Interviewer: The target is an endonuclease from Bacteria candidate phyla, with this sequence: MKEEYRVYVLYSEGLKQTYTGHTGSLDRRLFRHNNGLEKSTKHGAPWILIYEEPFSTRTEAIKKEKELKTGKGRDFLKSFRPGSPPRRTKD

The starting nanobody is: QGQLVESGGGLVQPGGSLRLSCADAGDTFSTNIMAWYRQAPGKERELVARINPRGITYYADFVKGRFTISRDNAKSTLYLQMNSLKPEDTAMYYCARLEVDYRKLTAKEYWGQGTRVTVSA

Modelled complex:
């Protein structure tokens, strides 16, 4: 049976902050984040899933998670946040 | 890259309904995050709703259950059903496609030309 891991990013409108992690069970992890069962994120609920990417191995998922936590990764993720600036219609 | 073409805007009374459509001529519609934005005169463009390839939706607070975003991948078409329209909903409505390069870590939104919605007595 093939195990599947996902790197995910959540956004809190209240905090204007993101949370990045990985999991083998995205549905269960989202439930925990939004029901106060994760100490690191309970104060920012509700959390909106803004990014997900599947990987065949946990090692690959961990590598991507670290990449997303860099400055370049954070800049990339800004485009996934609700209310991101629209592309200018001219220029 | 496919052109995004919005339609379905018009003049409607308060409380009325409109259904906006956005045709995406590109061949990757089903894999893209799609969104509706709006811009009222003198205001900044703002997100109305977003839908990802899995059908997971996000709505701005001002929508308050009045609008529904949906997609028909077979027709490469994005929809916005707008009910209980208010004068404050008067704006130019834009379809947007988020193009992502997961390897390069780049993402860019592309907008169509827009369709005008006017809500007035």
């Amino acid at each position: 049976m093939k195990e599947e891991y996902r790197v995910y990013v959540l956004y809190s409108e209240g905090l204007k902050q993101t949370y990045t992690g990985h999991t083998g069970s995205l549905d269960r992890r989202l439930f925990r984040h939004n029901n106060g069962l994760e100490k690191s994120t309970k104060h920012g609920a509700p959390w909106i899933l803004i990014y997900e990417e599947p990987f065949s191995t946990r090692t690959e998922a961990i590598k991507k998670e670290k990449e997303l936590k860099t400055g370049k990764g954070r800049d990339f993720l800004k485009s996934f946040r609700p209310g991101s600036p629209p592309r200018r219609t001219k220029d | 890259q496919g052109q995004l073409v919005e339609s379905g805007g018009g003049l409607v009374q308060p409380g009325g309904s409109l259904r906006l459509s956005c045709a995406d001529a590109g061949d990757t519609f089903s894999t893209n995050i799609m969104a509706w934005y709006r811009q009222a005169p003198g205001k900044e463009r703002e997100l109305v709703a977003r839908i990802n390839p899995r059908g997971i939706t996000y709505y701005a607070d001002f929508v308050k259950g009045r609008f529904t975003i949906s997609r028909d991948n077979a027709k490469s078409t994005l929809y916005l059903q707008m009910n209980s329209l208010k004068p404050e909903d008067t704006a130019m409505y834009y379809c947007a496609r988020l193009e992502v390069d997961y390897r390069k870590l780049t993402a860019k939104e592309y907008w169509g030309q827009g369709t005008r919605v006017t809500v007035s007595a």

Designer: Every structure and binding outcome here comes from a computed prediction, not a measurement.

Interviewer: Numbering sequentially along each chain, is the binder's L98→R variant, in CDR3, worth pursuing for binding?

Designer: No, it is predicted to bind far worse. Leucine rests against target F80, whereas the arginine design has no reliable pose. A long, charged side chain probably suits that aromatic surface poorly.

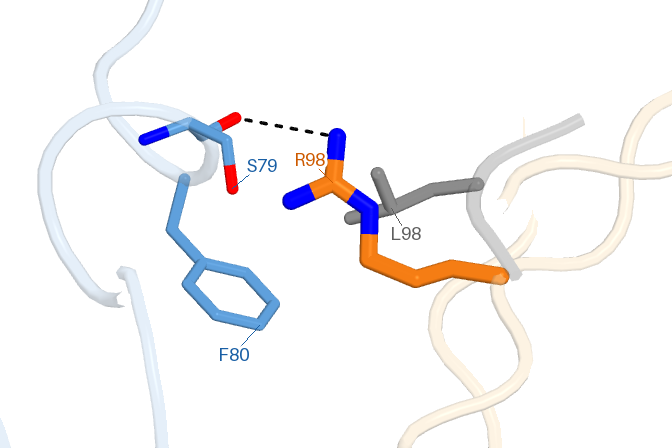
L98→R beside target S79 and F80, with the old side chain gray, the new one orange and target residues blue. Each close-up shows one of several predicted models, with close polar atoms joined by dashes; only those that persist from model to model count as bonds in the text.

Interviewer: Tell me whether R54→H, in CDR2, leaves binding better or worse than the running best.

Designer: Worse, by prediction. Arginine lies against target E52 and forms a salt bridge with it, despite the target's positive R6 nearby. The histidine design cannot be placed with confidence; its shorter, mostly neutral side chain may fail to replace that bridge.

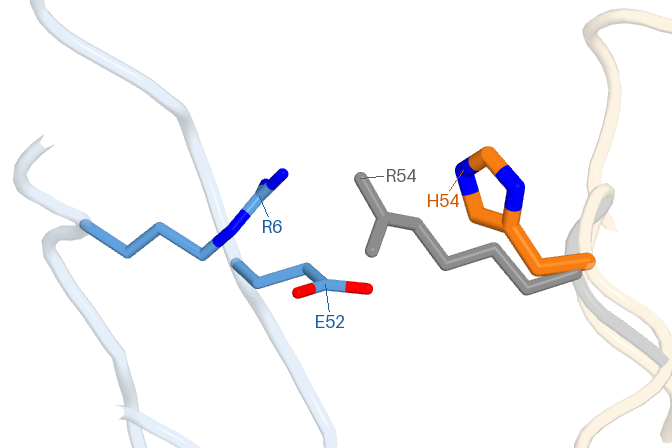
R54→H laid onto the earlier design's pose, with target R6 and E52.

Interviewer: Will the target be bound less tightly after K104→T, in CDR3?

Designer: Yes, less tightly in the prediction. Lysine's backbone hydrogen-bonds to target K72, and the new pose is uncertain. Threonine has the same backbone groups, so that contact alone doesn't explain the loss.

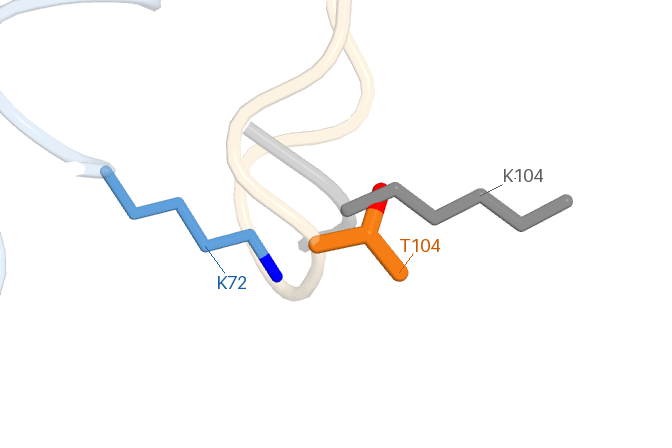
K104→T beside target K72.

Interviewer: After L105→H, also in CDR3, how well does this binder bind?

Designer: Much less well, as modelled. Leucine nestles against target E67, K72 and F76, while histidine yields no dependable pose. A polar ring may fit poorly between the phenylalanine and the carbon stems of those charged residues.

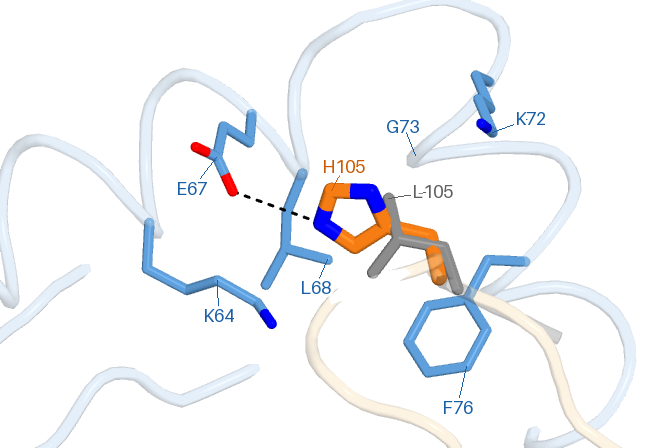
L105→H among target K64, E67, L68, K72, G73 and F76.

Interviewer: Describe the change in predicted affinity from Y58→R, in CDR2.

Designer: Predicted affinity falls. Tyrosine covers target I48 and P82; with arginine, no convincing arrangement emerges. Those nonpolar neighbours presumably offer little to a charge.

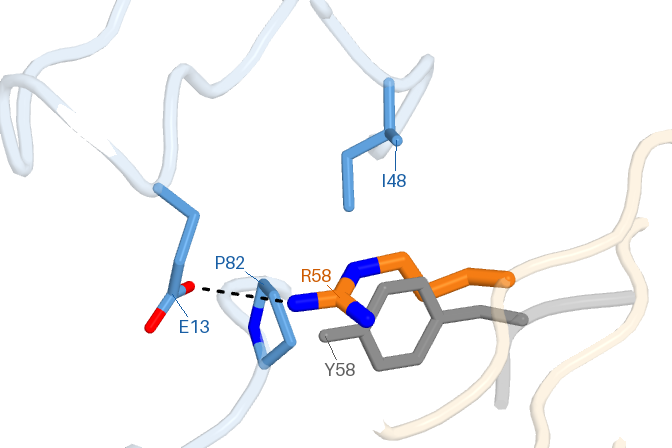
Y58→R with target E13, I48 and P82.

Interviewer: Imagine a binder differing from the running best only by Y110→F, in CDR3. How would its affinity compare?

Designer: Predicted affinity is roughly unchanged. Neither ring touches the target consistently, so the hydroxyl seems dispensable. Binder R50 gains a hydrogen bond to the backbone of target S79, without evident benefit. The starting design remains the running best.

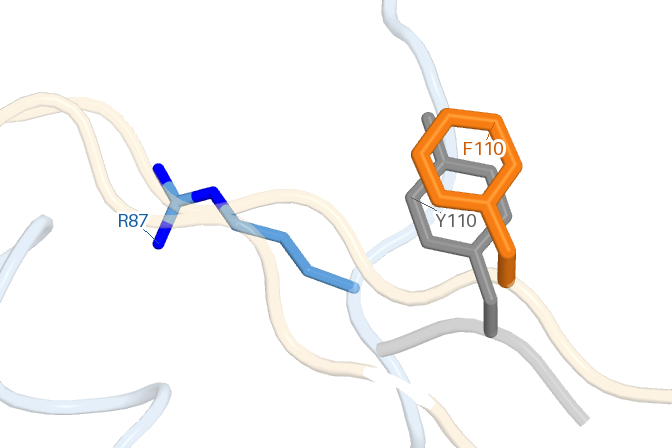
Y110→F with target R87.

Interviewer: Is the E109→F variant, next door in CDR3, worth pursuing?

Designer: Yes, it is predicted to bind better and becomes the running best. Glutamate's backbone hydrogen-bonds to target R87, whereas phenylalanine only grazes target P86. So light a contact hardly explains the gain; removing the negative charge may be what helps.

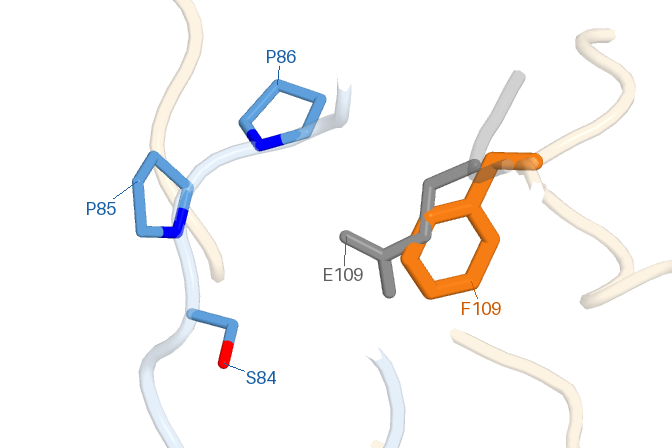
E109→F beside target S84, P85 and P86.

Interviewer: Does Y58→M leave binding better or worse than that running best?

Designer: Better, as computed, so it is carried forward with E109→F. Tyrosine now leans on target P82, while methionine reaches I48 and I50 on a target strand. Its flexible, nonpolar chain plausibly fits those isoleucines well.

Elsewhere, binder L47 gains a backbone-to-backbone hydrogen bond with target G83, and binder R50 bonds to the backbone of target I50 and settles against target F80. Binder R54 loses a salt bridge to target D27, and binder I56 leaves target L49.

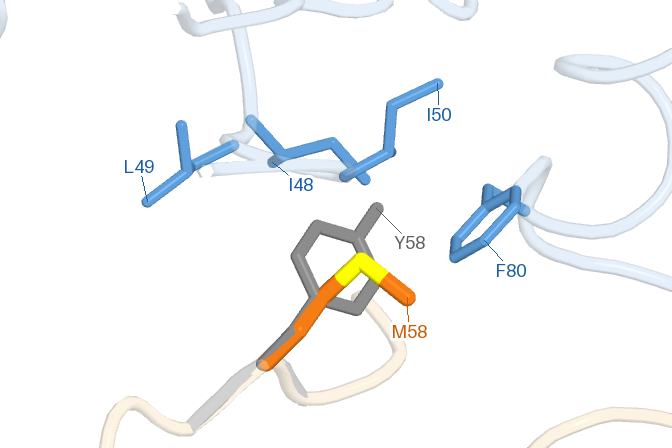
Y58→M with target I48, L49, I50 and F80, the old binder laid onto the new pose.

Interviewer: Will the target be bound less tightly after F109→R?

Designer: No, about equally tightly by prediction, and phenylalanine stays. In the running best, it now lies against target S79, P85 and P86. Arginine keeps the P85 contact and hydrogen-bonds to the S79 backbone, perhaps making up for lost packing.

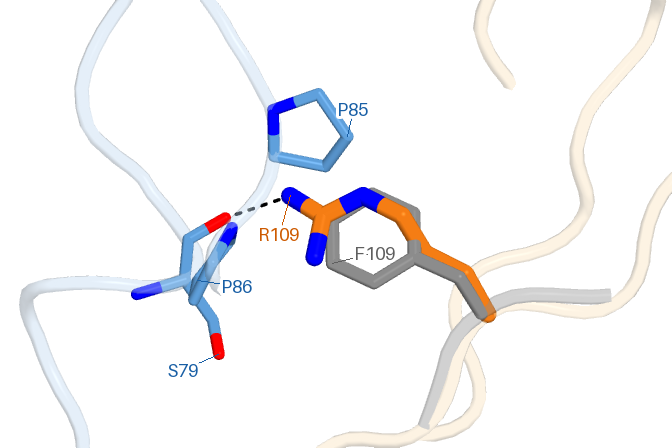
F109→R beside target S79, P85 and P86.

Interviewer: After L105→D, how well does the binder bind?

Designer: Less well, according to the prediction. Of leucine's packing partners, aspartate keeps only target F76. It gains a salt bridge to target K64 but sits near the negative E67, and that repulsion and reduced packing probably outweigh the bridge. Binder R54 and I56 also give up some contacts around target E52.

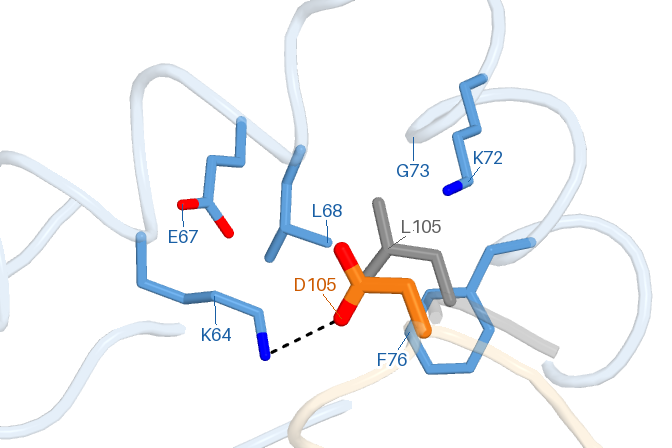
L105→D among target K64, E67, L68, K72, G73 and F76.

Interviewer: Describe the change in predicted affinity from N52→H, in CDR2.

Designer: Predicted affinity falls. The binder's asparagine hydrogen-bonds to target E52, while histidine merely brushes target I50. The bulkier ring apparently cannot reproduce the small amide's bonding geometry.

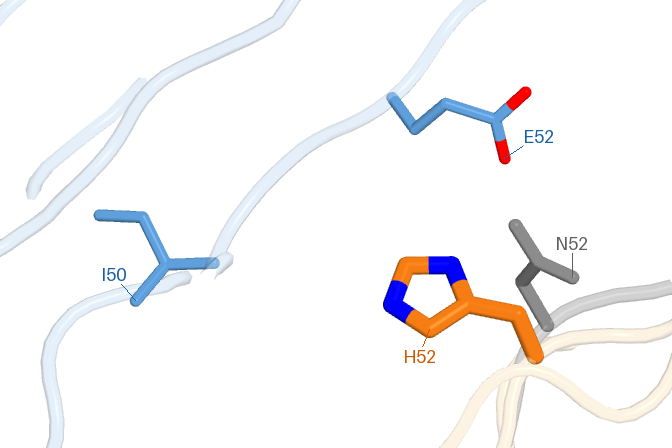
N52→H beside target I50 and E52.

Interviewer: Imagine the running best with L98→Y as its only mutation. How would affinity compare?

Designer: It is expected to be lower. Both side chains contact target F80, but with tyrosine, binder F109 loses its packing against target P85. The larger ring may disturb the neighbouring fit.

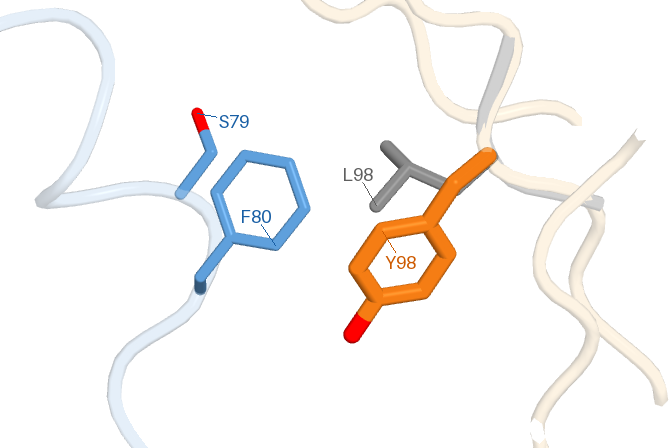
L98→Y beside target S79 and F80.

Interviewer: Is the L105→W design worth pursuing for binding?

Designer: No, predicted binding is far worse. Tryptophan retains leucine's target partners E67, K72 and F76, and adds K64, L68 and G73. Yet binder R54 loses its bond to the target's E52 backbone and its contact with P54, while binder I56 shifts from target E52 to L49. Bulk against the helices may pull CDR2 out of position, so touching more residues need not mean fitting better.

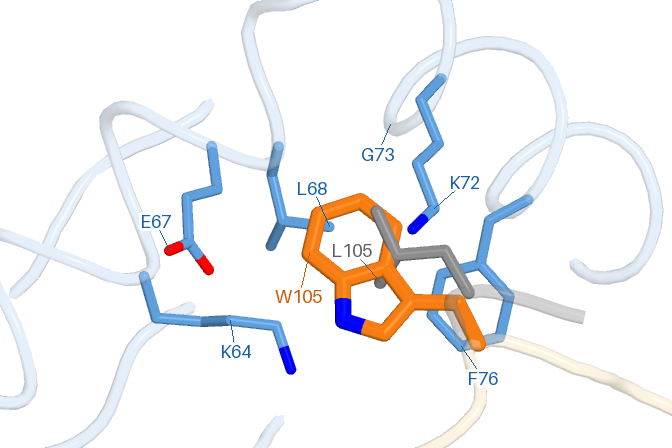
L105→W among target K64, E67, L68, K72, G73 and F76.

Interviewer: Tell me whether M58→R leaves binding better or worse than the running best.

Designer: Far worse, as modelled. Arginine trades methionine's contacts with target I48 and I50 for packing against L49 and a hydrogen bond to its backbone. Binder N52 and R54 each lose a hydrogen bond to target E52. As with the earlier arginine here, charge seems ill suited to this nonpolar patch.

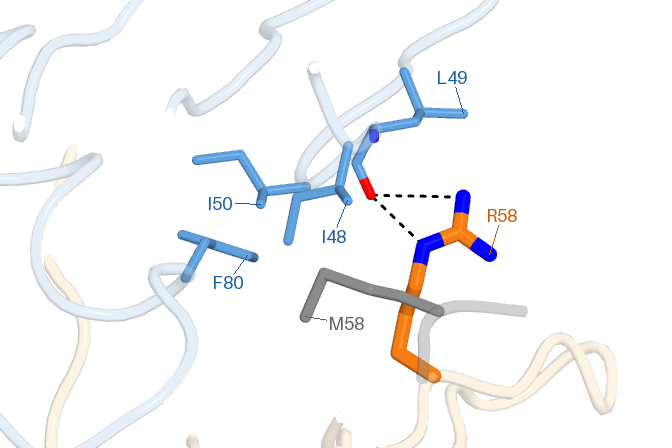
M58→R with target I48, L49, I50 and F80.

Interviewer: Will the target be bound less tightly after I33→L, in CDR1?

Designer: No, predicted binding is about equal, and isoleucine stays. Both residues rest on target F80, which appears to accept either shape at this position.

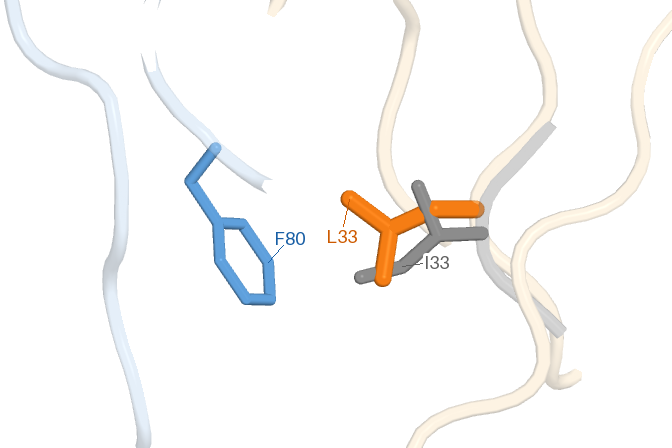
I33→L beside target F80.

Interviewer: After V100→W, in CDR3, how well does the binder bind?

Designer: Much less well, by prediction. Valine fits against target F76 and F80, while the tryptophan design has no trustworthy pose. There is probably too little room for its double ring.

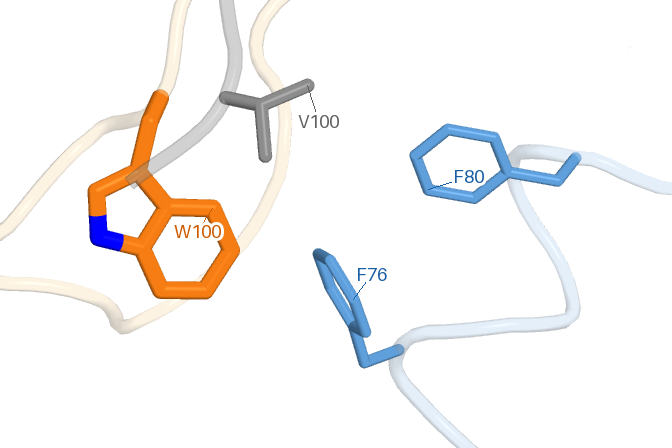
V100→W laid onto the earlier design's pose, with target F76 and F80.

Interviewer: Describe the change in predicted affinity from Y102→P, in CDR3.

Designer: Predicted affinity falls sharply. Proline keeps tyrosine's contact with target E53 and its backbone hydrogen bond to target K64, but loses target Y51. Binder framework residues E44, R45 and L47 also lose hydrogen bonds to the target's G83–S84 stretch. Both the missing aromatic ring and proline's constrained backbone could contribute.

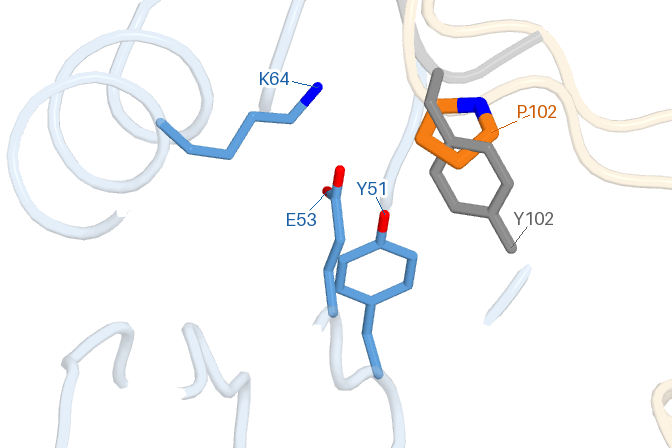
Y102→P with target Y51, E53 and K64.

Interviewer: Imagine the running best changed only by F109→E. How would affinity compare?

Designer: Computed affinity is far lower. Restoring glutamate keeps the contact with target P86 but gives up S79 and P85. Binder Y37 also leaves target P85, and binder E44 and R45 lose their bonds to target S84. Since phenylalanine and arginine fare alike here, the trouble may be glutamate's negative charge or smaller packing surface.

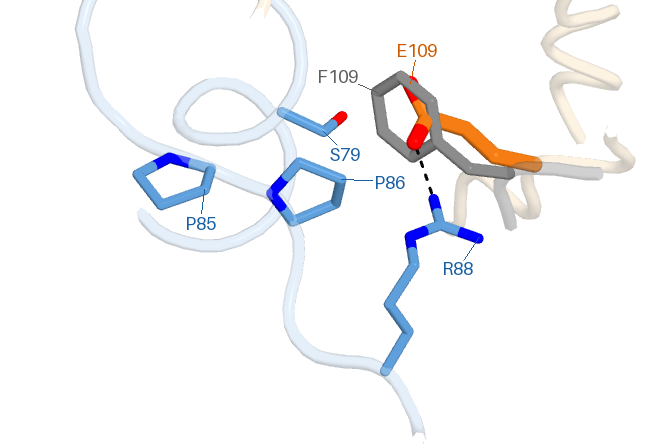
F109→E with target S79, P85, P86 and R88.

Interviewer: Is the A107→Q variant, in CDR3, worth pursuing?

Designer: No, it is predicted to bind worse. Alanine only skims target F76 and S79, whereas glutamine hydrogen-bonds to S79 and presses on F80. However, binder Y37 slips from target P85 to P86, and binder E44 and R45 lose their bonds to target S84. The local gain seems to cost the framework its fit.

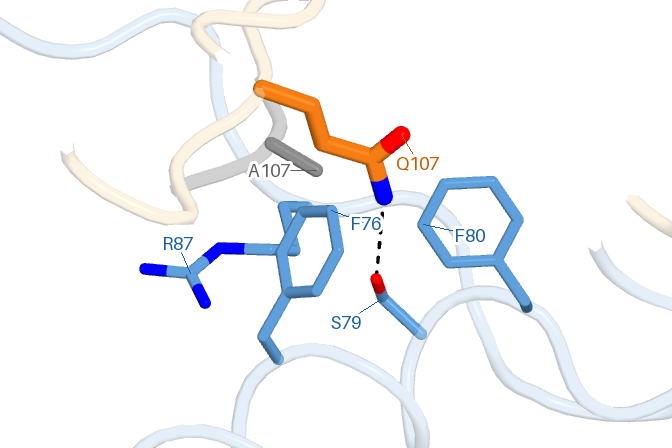
A107→Q with target F76, S79, F80 and R87.

Interviewer: Which design is best overall?

Designer: The one carrying Y58→M + E109→F, which has a confidently modelled interface and is predicted to bind far better than the start.

Its sequence is: QGQLVESGGGLVQPGGSLRLSCADAGDTFSTNIMAWYRQAPGKERELVARINPRGITMYADFVKGRFTISRDNAKSTLYLQMNSLKPEDTAMYYCARLEVDYRKLTAKFYWGQGTRVTVSA

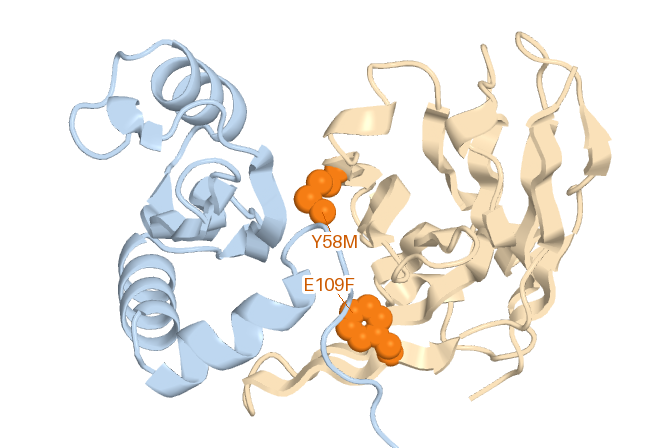
The whole final complex, with the target pale blue, the binder pale orange and the side chains changed by Y58→M + E109→F as orange spheres.

Interviewer: What does this target want from a binder?

Designer: The predictions favor modestly sized nonpolar side chains around target F76 and F80: binder L98, V100 and L105, with isoleucine or leucine at 33. They also favor keeping CDR3's Y102 against target Y51 and E53, its K104 beside target K72, and its small A107.

Along the target strand, they favor binder M58 on target I48 and I50, binder R50 bonding to the target backbone, and binder N52 and R54 offering hydrogen bonds and a positive charge to target E52. At the target loop from P82 to P86, they favor phenylalanine or arginine at binder 109, supported by framework residues Y37, E44, R45, L47 and W111.

On the binder, they disfavor arginine at 58 or 98, acidic residues at 105 or 109, histidine at 52 or 54, proline at 102, threonine at 104, and the bulky rings tried at 98, 100 and 105. They also caution against gaining a local contact at the expense of hydrogen bonds elsewhere in the interface.